Engineer: The target is an archaeal DUF2098 family protein, possibly one domain of it: MKVGDYAKYKNTGTIGKILDIKVEDDVTWALLDTYNLYYDITALEEAEPGEYRVVADKEKGLEEQLEELEKMKQTLEEVEKAISRITPSGT

The starting antibody Fv is: VH: EVQLVESGGGLVQPGGSLRLSCAASGFTISDYDIHWVRQAPGKGLEWVAYINPADGSTSYADSVKGRFTISADTSKNTAYLQMNSLRAEDTAVYYCARVLLKGSNLAFFEYWGQGTLVTVSS VL: DIQMTQSPSSLSASVGDRVTITCRASQSIIFFLAWYQQKPGKAPKLLIYSASNLFSGVPSRFSGSRSGTDFTLTISSLQPEDFATYYCQQDRSSPPTFGQGTKVEIK

Structure prediction before any mutation:
């Protein structure tokens, strides 16, 4: 995926256009225009330009943006707990 | 119009107790997490505690755990902070604050009260 | 607990200056950071959430950015009403924690 591609956040189905890509904390992050939030690229799948055009003219409110952010935080916390249970130190 | 009004601050000796109130208007308190944040004179902000008034779940900063108790009375649309075993380092303006999103545990604070001063001095 | 360290502790600036304030987290907080403005005798006011998202009604001269664990609040052209103390705050992990503040003063 690269800047200008269309992507879908697997966890909420949010579709956006990639505005920026950066690597931080050994994670590749993609900024989507929809809520102006960075997503882990591994949580994104490719989206069709037609899918983006359907959602691009919908209004995006503060409430929807914050719900997206909360889902992202919850998902990250769930993954961290799962990794902790699966990957013991071998001790 | 959303409003939070703190009350119950005052002067108290070390080891004393106070109960702060956070009266909410313009929204139903059971819909939002309510937090207490304090600020010592001339110092920065320090998170103290939160309550989810719908289910009564709470959390406390280590500095106040075991001494402070947060509660809510949804019939009065009011949260409370019971402060026991007060110390000089508890001297601060105490703010109550409401989170941005209904039903969310994201602790970004849109609305703040005016604050109430608690002074702990011998 | 995640420690938030702001720099500088204070700065002096003139109206029209570009002002930059930095906040460093003791560990990764991803984008779960807010910026607040506080004037003397008043409660804090939310400026930015999620590191870079401008809160409703906040002037566009305010912006936020992230580089790793370093976060920056920028005021592109300082106005008289912008002389205040600024705080960062993380909500990646409980408890929420604040930076110690940066006071922006008139030069």
């Amino acid at each position: 995926m690269k800047v200008g591609d269309y992507a879908k956040y697997k966890n909420t189905g949010t579709i956006g256009k990639i505005l920026d890509i950066k690597v931080e904390d050994d994670v590749t992050w993609a900024l989507l225009d929809t809520y102006n939030l960075y997503y882990d690229i591994t949580a994104l799948e490719e989206a069709e330009p037609g899918e983006y055009r359907v959602v691009a003219d919908k209004e995006k409110g503060l409430e929807e943006q914050l719900e997206e952010l909360e889902k992202m935080k919850q998902t990250l916390e769930e993954v961290e707990k799962a990794i902790s249970r699966i990957t013991p130190s071998g001790t | 119009e959303v409003q939070l009004v703190e009350s119950g601050g005052g002067l108290v000796q070390p080891g004393g107790s106070l109960r702060l109130s956070c009266a909410a208007s313009g929204f139903t308190i059971s819909d939002y997490d309510i937090h207490w944040v304090r600020q010592a004179p001339g110092k920065g902000l320090e998170w103290v505690a939160y309550i989810n008034p719908a289910d009564g779940s709470t959390s406390y900063a280590d500095s106040v755990k075991g001494r402070f108790t947060i509660s809510a009375d949804t019939s009065k649309n009011t949260a409370y902070l019971q402060m026991n075993s007060l110390r000089a380092e508890d001297t601060a303006v105490y703010y109550c604050a409401r989170v941005l999103l209904k039903g969310s545990n994201l602790a970004f604070f849109e609305y703040w009260g005016q604050g109430t001063l608690v002074t702990v001095s011998s | 607990d995640i420690q938030m360290t702001q720099s500088p502790s204070s700065l002096s600036a003139s109206v029209g200056d570009r002002v930059t304030i930095t906040c460093r987290a003791s560990q990764s907080i991803i984008f779960f950071l807010a910026w607040y403005q506080q004037k003397p005798g008043k409660a804090p006011k939310l400026l930015i959430y999620s590191a870079s998202n401008l809160f409703s009604g906040v002037p566009s001269r305010f912006s936020g950015s992230r580089s790793g664990t370093d976060f920056t609040l920028t005021i592109s052209s300082l106005q008289p009403e912008d002389f205040a103390t600024y705080y960062c705050q993380q909500d990646r992990s409980s408890p929420p924690t604040f930076g110690q503040g940066t006071k922006v003063e008139i030069k």

What is the site like?

Analyst: A helical stretch presents Leu62, Leu66, Leu69 and Leu76 among Gln65, Glu70, Lys73, Glu77 and Glu80. Nearby strands carry Trp29, Asn36 and Tyr38, and a loop carries Asp25. Target residues have no prefix; H: and L: mark the antibody's heavy and light chains, each numbered sequentially. All binding effects are estimated from modeled structures, without experimental testing.

Engineer: What does L:F31I do in CDR-L1?

Analyst: It is predicted to impair binding. Neither this variant nor the starting design has a reliable pose, so contacts cannot explain why.

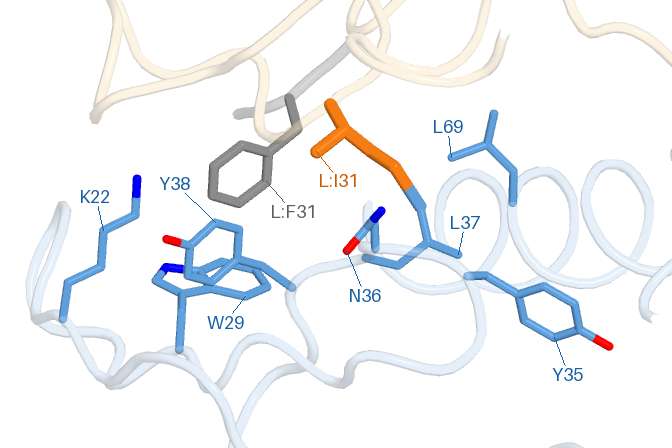
L:F31I is shown with the old side chain gray, the new one orange, and target residues including Trp29 and Tyr38 blue. In every panel, a dashed line is a polar contact in that particular model; the text counts only contacts that most of the models share.

Engineer: And H:L106W/L:S50M, in CDR-H3 and CDR-L2?

Analyst: This pair is also predicted to impair binding. Placement remains uncertain, and the parent sequence stays unchanged.

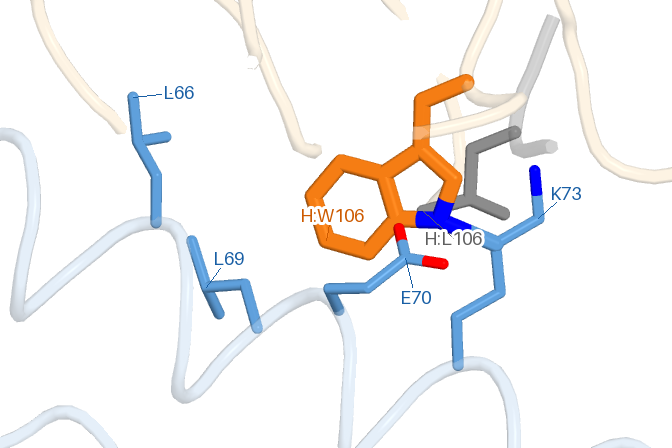
H:L106W is shown with target Leu66, Leu69, Glu70 and Lys73.

Engineer: What about L:R92W in CDR-L3?

Analyst: It is predicted to improve binding greatly and joins the parent sequence. A defined pose emerges, with L:Trp92 against Lys73, Leu76 and Glu77. Its broad ring plausibly covers the leucine and the aliphatic stems of the charged residues.

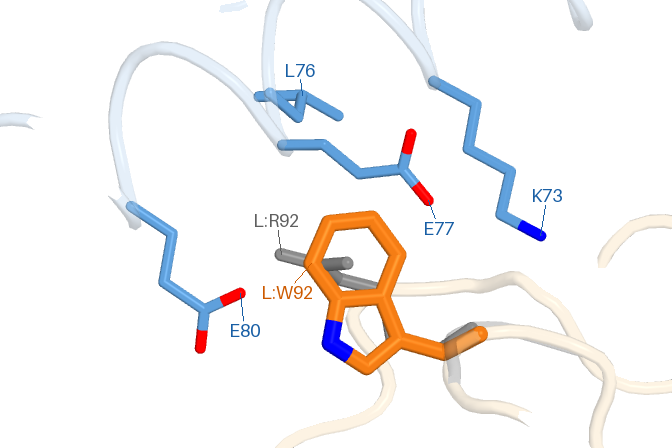
L:R92W is shown with target Lys73, Leu76, Glu77 and Glu80.

Engineer: How does H:L106F/L:F55V fare?

Analyst: The prediction is impaired binding, so it is dropped. H:Phe106 keeps the leucine's contacts with Leu69 and Glu70 and adds Lys73, while L:Val55 gives up a glancing touch on Leu62. Despite gains elsewhere, L:Asp91 loses its salt bridge to Lys73, a possible cause.

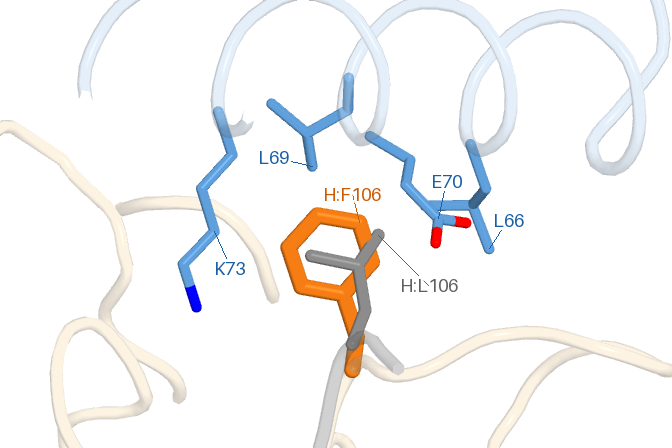
H:L106F appears beside target Leu69, Glu70 and Lys73.

Engineer: And H:S104N/L:W92E?

Analyst: Together they are predicted to impair binding severely. In CDR-H3, H:Asn104 preserves the serine's hydrogen bond to Glu70 and adds one to the Leu66 backbone. The likelier problem is L:Glu92, which replaces ring packing with a negative charge near Glu80.

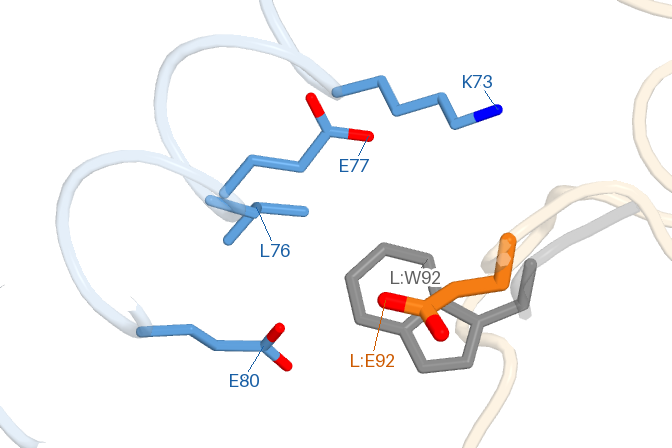
L:W92E appears beside target Lys73, Leu76, Glu77 and Glu80.

Engineer: What happens with L:I30T/L:F31Y in CDR-L1?

Analyst: Predicted binding is about unchanged, and the parent sequence stays. Both positions still touch Trp29, and L:Tyr31 keeps Tyr38. Losing their respective contacts with Leu76 and Met72 seems tolerable here.

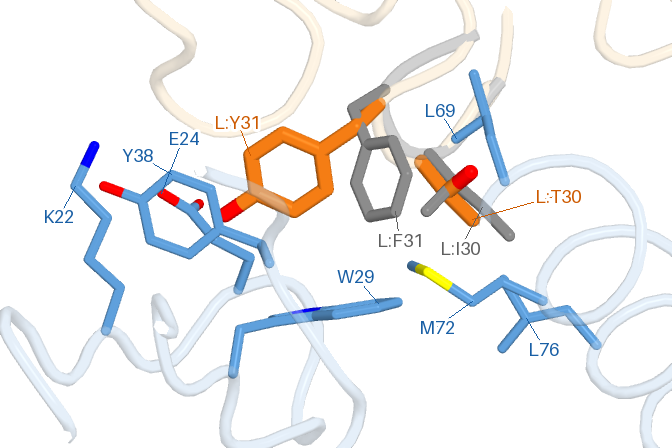
L:I30T/L:F31Y is drawn with target Trp29, Tyr38, Met72 and Leu76.

Engineer: And L:I30L/L:F31M at the same positions?

Analyst: That combination is predicted to impair binding. L:Leu30 holds Leu76 but loses Trp29, while L:Met31 holds Trp29 and Met72 but loses Tyr38. A ring at L:31 may suit this aromatic patch better, though neither edit is isolated.

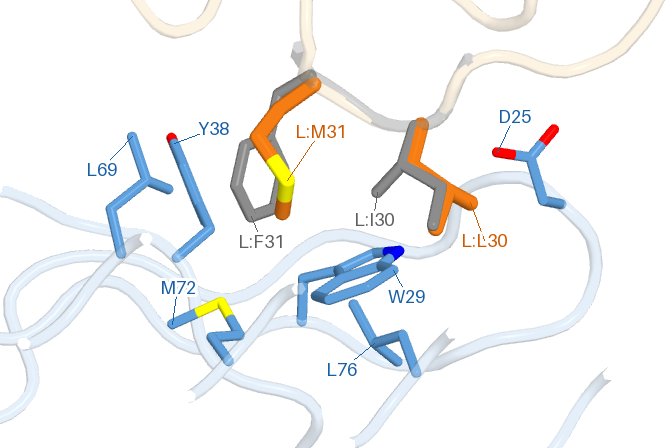
L:I30L/L:F31M is drawn with target Trp29, Tyr38, Met72 and Leu76.

Engineer: What comes of H:S104G/L:I30Y?

Analyst: Binding is predicted to improve, and both edits carry forward. L:Tyr30 retains Trp29 and Leu76, reaches Asp25 and hydrogen-bonds to Glu80, which isoleucine's side chain cannot do. H:Gly104 gives up its bond to Glu70, but the H:Leu106 backbone forms one. Either edit could contribute.

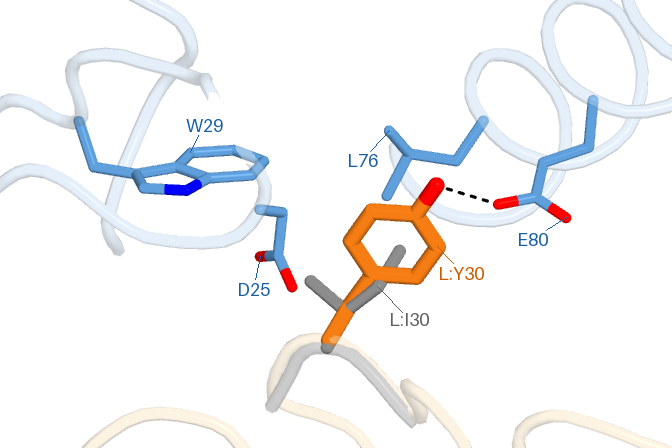
L:I30Y is shown among target Asp25, Trp29, Leu76 and Glu80.

Engineer: How about L:W92L?

Analyst: It is predicted to impair binding sharply. Tryptophan lies across Lys73, Leu76, Glu77 and Glu80, whereas leucine only grazes Lys73 and Glu77. Hydrophobicity alone appears insufficient without the ring's breadth.

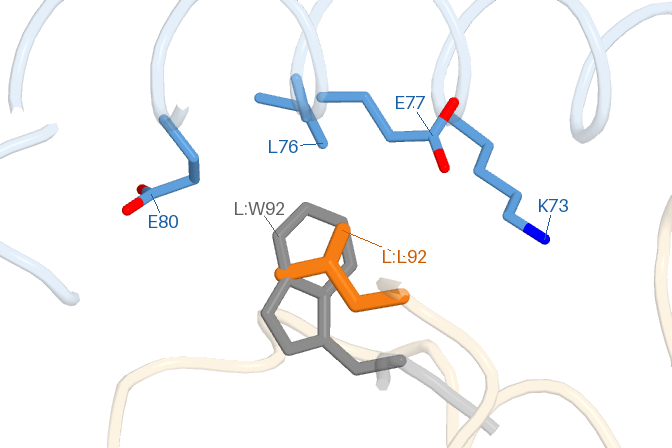
L:W92L is shown among target Lys73, Leu76, Glu77 and Glu80.

Engineer: What does L:F32I/L:Y49M do?

Analyst: Predicted binding is heavily impaired, and the pose becomes unreliable. In the parent sequence, L:Phe32 of CDR-L1 rests on Leu69, Lys73 and Leu76, while framework L:Tyr49 touches Leu66 and hydrogen-bonds to Gln65. One or both rings probably help seat the helix.

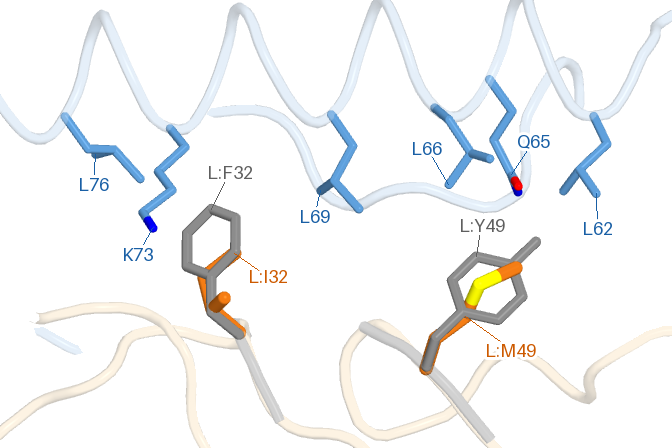
L:F32I/L:Y49M is overlaid on the parent sequence's pose, with target Gln65, Leu66, Leu69, Lys73 and Leu76.

Engineer: And L:S28M/L:F31G, both in CDR-L1?

Analyst: They are predicted to impair binding greatly. L:Met28 touches Asp25 without the serine's hydrogen bond, and L:Gly31 has no side chain to lay against Trp29 and Tyr38. Either loss could matter.

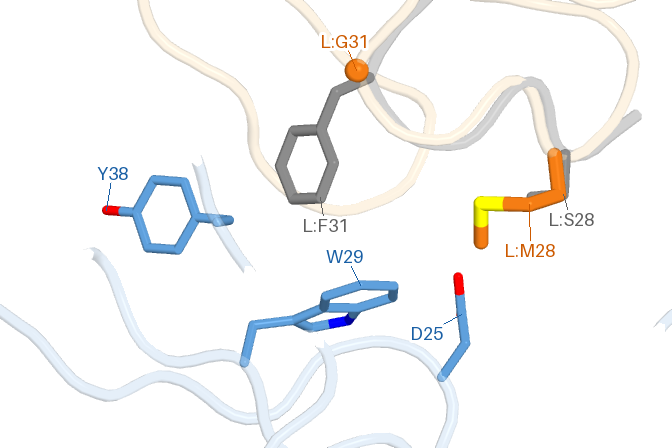
L:S28M/L:F31G appears with target Asp25, Trp29 and Tyr38.

Engineer: What about H:L101Y/L:Y30G?

Analyst: The models predict severely impaired binding. In CDR-H3, H:Tyr101 keeps Leu66 and Glu67 but loses Glu63 and Glu70. L:Gly30 forfeits all the tyrosine's contacts, plausibly the larger cost.

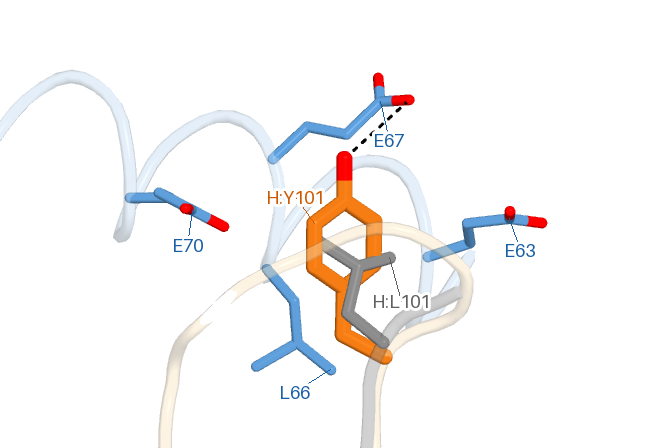
H:L101Y appears with target Glu63, Leu66, Glu67 and Glu70.

Engineer: How does H:L100F in CDR-H3 compare?

Analyst: It leaves predicted binding essentially level and is not kept. The ring adds Leu62 to the existing Leu66 contact, while H:Leu101 loses Glu70. Extra contact need not bring a net benefit.

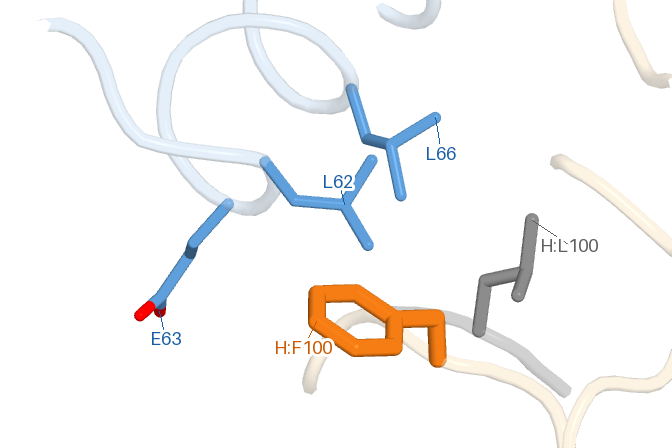
H:L100F is drawn beside target Leu62, Glu63 and Leu66.

Engineer: And H:L101G/L:S52N?

Analyst: This pair is predicted to improve binding and enters the parent sequence. In CDR-L2, a faint contact with Asn36 becomes a backbone hydrogen bond. H:Gly101 sheds the leucine's packing on Glu63, Glu67 and Glu70 and only brushes Leu66, while H:Asn105 gains a backbone bond to Lys73 and H:Leu106 reaches Leu66. Glycine may let the loop resettle, but the credit cannot be divided.

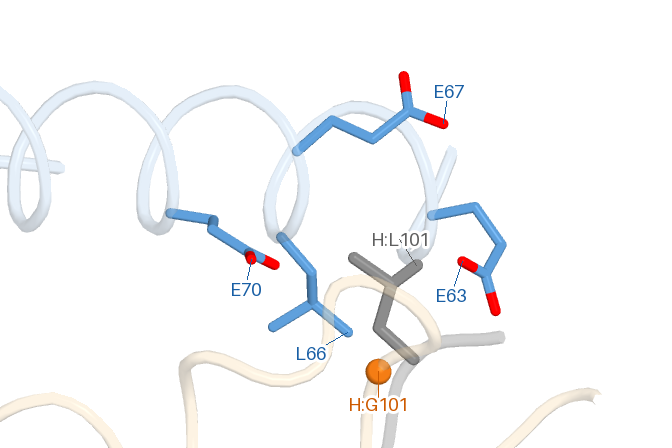
H:L101G is drawn beside target Glu63, Leu66, Glu67 and Glu70.

Engineer: What follows from H:N105S/H:E110A in CDR-H3?

Analyst: Little change in binding is predicted, so neither is kept. H:Ser105 hydrogen-bonds to Glu70 but loses the asparagine's hold on Lys73. H:110 makes no lasting target contact as either residue.

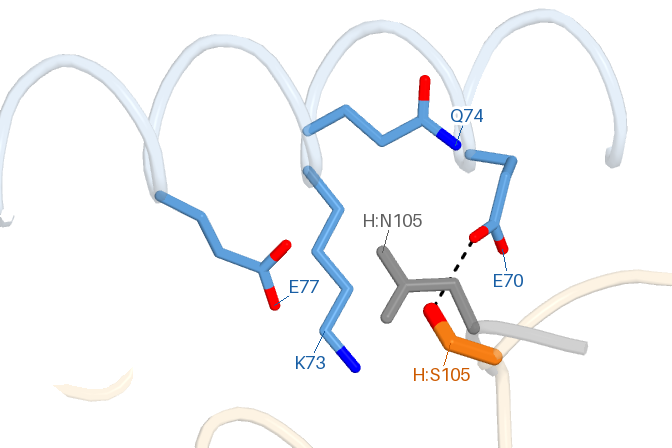
H:N105S is shown with target Glu70, Lys73, Gln74 and Glu77.

Engineer: And L:Y30D?

Analyst: It is predicted to impair binding drastically, leaving no dependable pose. Aspartate removes the ring spanning Trp29 and Leu76 and would put negative charge near Asp25 and Glu80, probably causing repulsion.

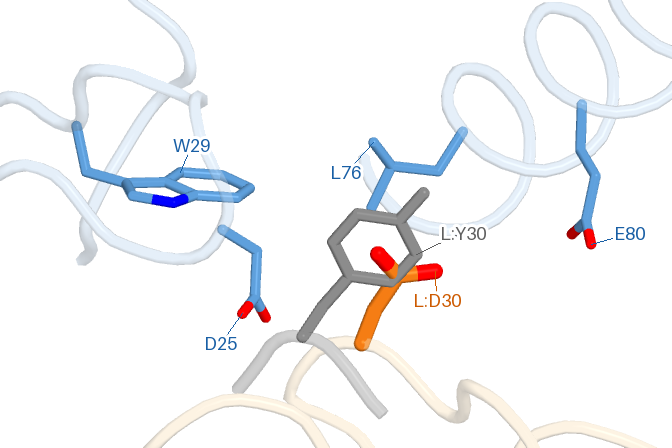
L:Y30D is shown with target Asp25, Trp29, Leu76 and Glu80.

Engineer: What does H:N105S do alone?

Analyst: Predicted binding holds about steady, and the parent sequence stands. New hydrogen bonds to Glu70, from the serine and the H:Leu106 backbone, may offset the lost Lys73 contacts.

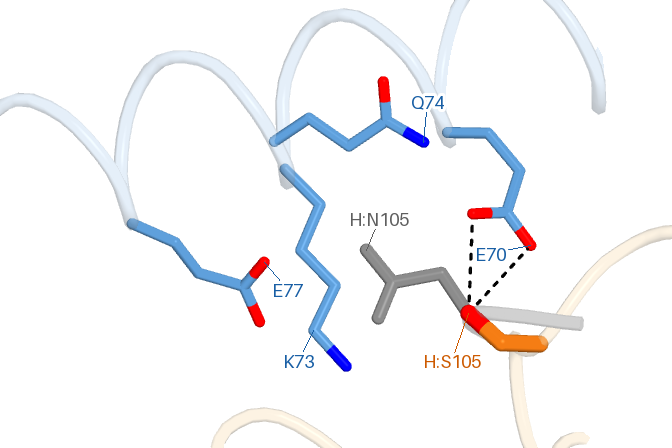
H:N105S appears beside target Glu70, Lys73, Gln74 and Glu77.

Engineer: Which design is best overall?

Analyst: The one carrying H:L101G/H:S104G/L:I30Y/L:S52N/L:R92W. Its interface is confidently modeled, and its predicted binding is greatly improved over the start: VH: EVQLVESGGGLVQPGGSLRLSCAASGFTISDYDIHWVRQAPGKGLEWVAYINPADGSTSYADSVKGRFTISADTSKNTAYLQMNSLRAEDTAVYYCARVLGKGGNLAFFEYWGQGTLVTVSS VL: DIQMTQSPSSLSASVGDRVTITCRASQSIYFFLAWYQQKPGKAPKLLIYSANNLFSGVPSRFSGSRSGTDFTLTISSLQPEDFATYYCQQDWSSPPTFGQGTKVEIK

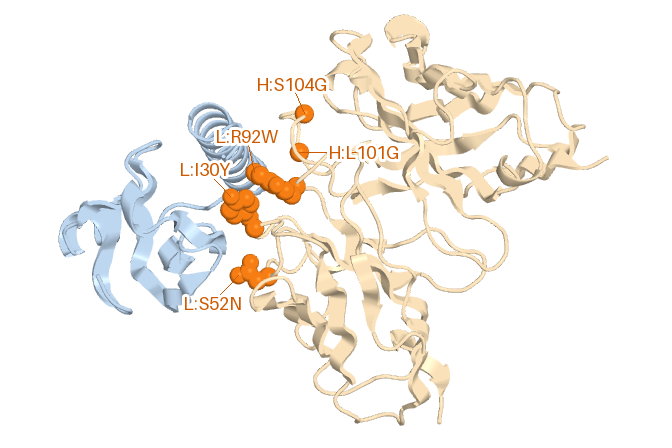
The whole complex shows the target pale blue, the binder pale orange, and side chains differing from the start as orange spheres.

Engineer: What does this target want from a binder?

Analyst: The predictions favor light-chain aromatics. The clearest case is L:Trp92, covering the helix from Lys73 to Glu80. L:Tyr30 links Trp29 to Leu76 and Glu80, and L:31 appears to want phenylalanine or tyrosine against Trp29 and Tyr38. L:Phe32 and L:Tyr49 are supported as a pair. Around these rings, the favored design has polar partners: L:Ser28 for Asp25, L:Asn52 and L:Asn53 for Asn36, and L:Asp91 for Lys73.

In CDR-H3, it places H:Leu100 and H:Leu106 on the target's leucines, with glycines at H:101 and H:104, though each glycine arrives with another edit. Phenylalanine at H:100 and serine at H:105 are tolerated. The predictions argue against acidic residues at L:30 or L:92, against removing the light-chain interface rings and, less certainly, against bulky aromatics at H:106.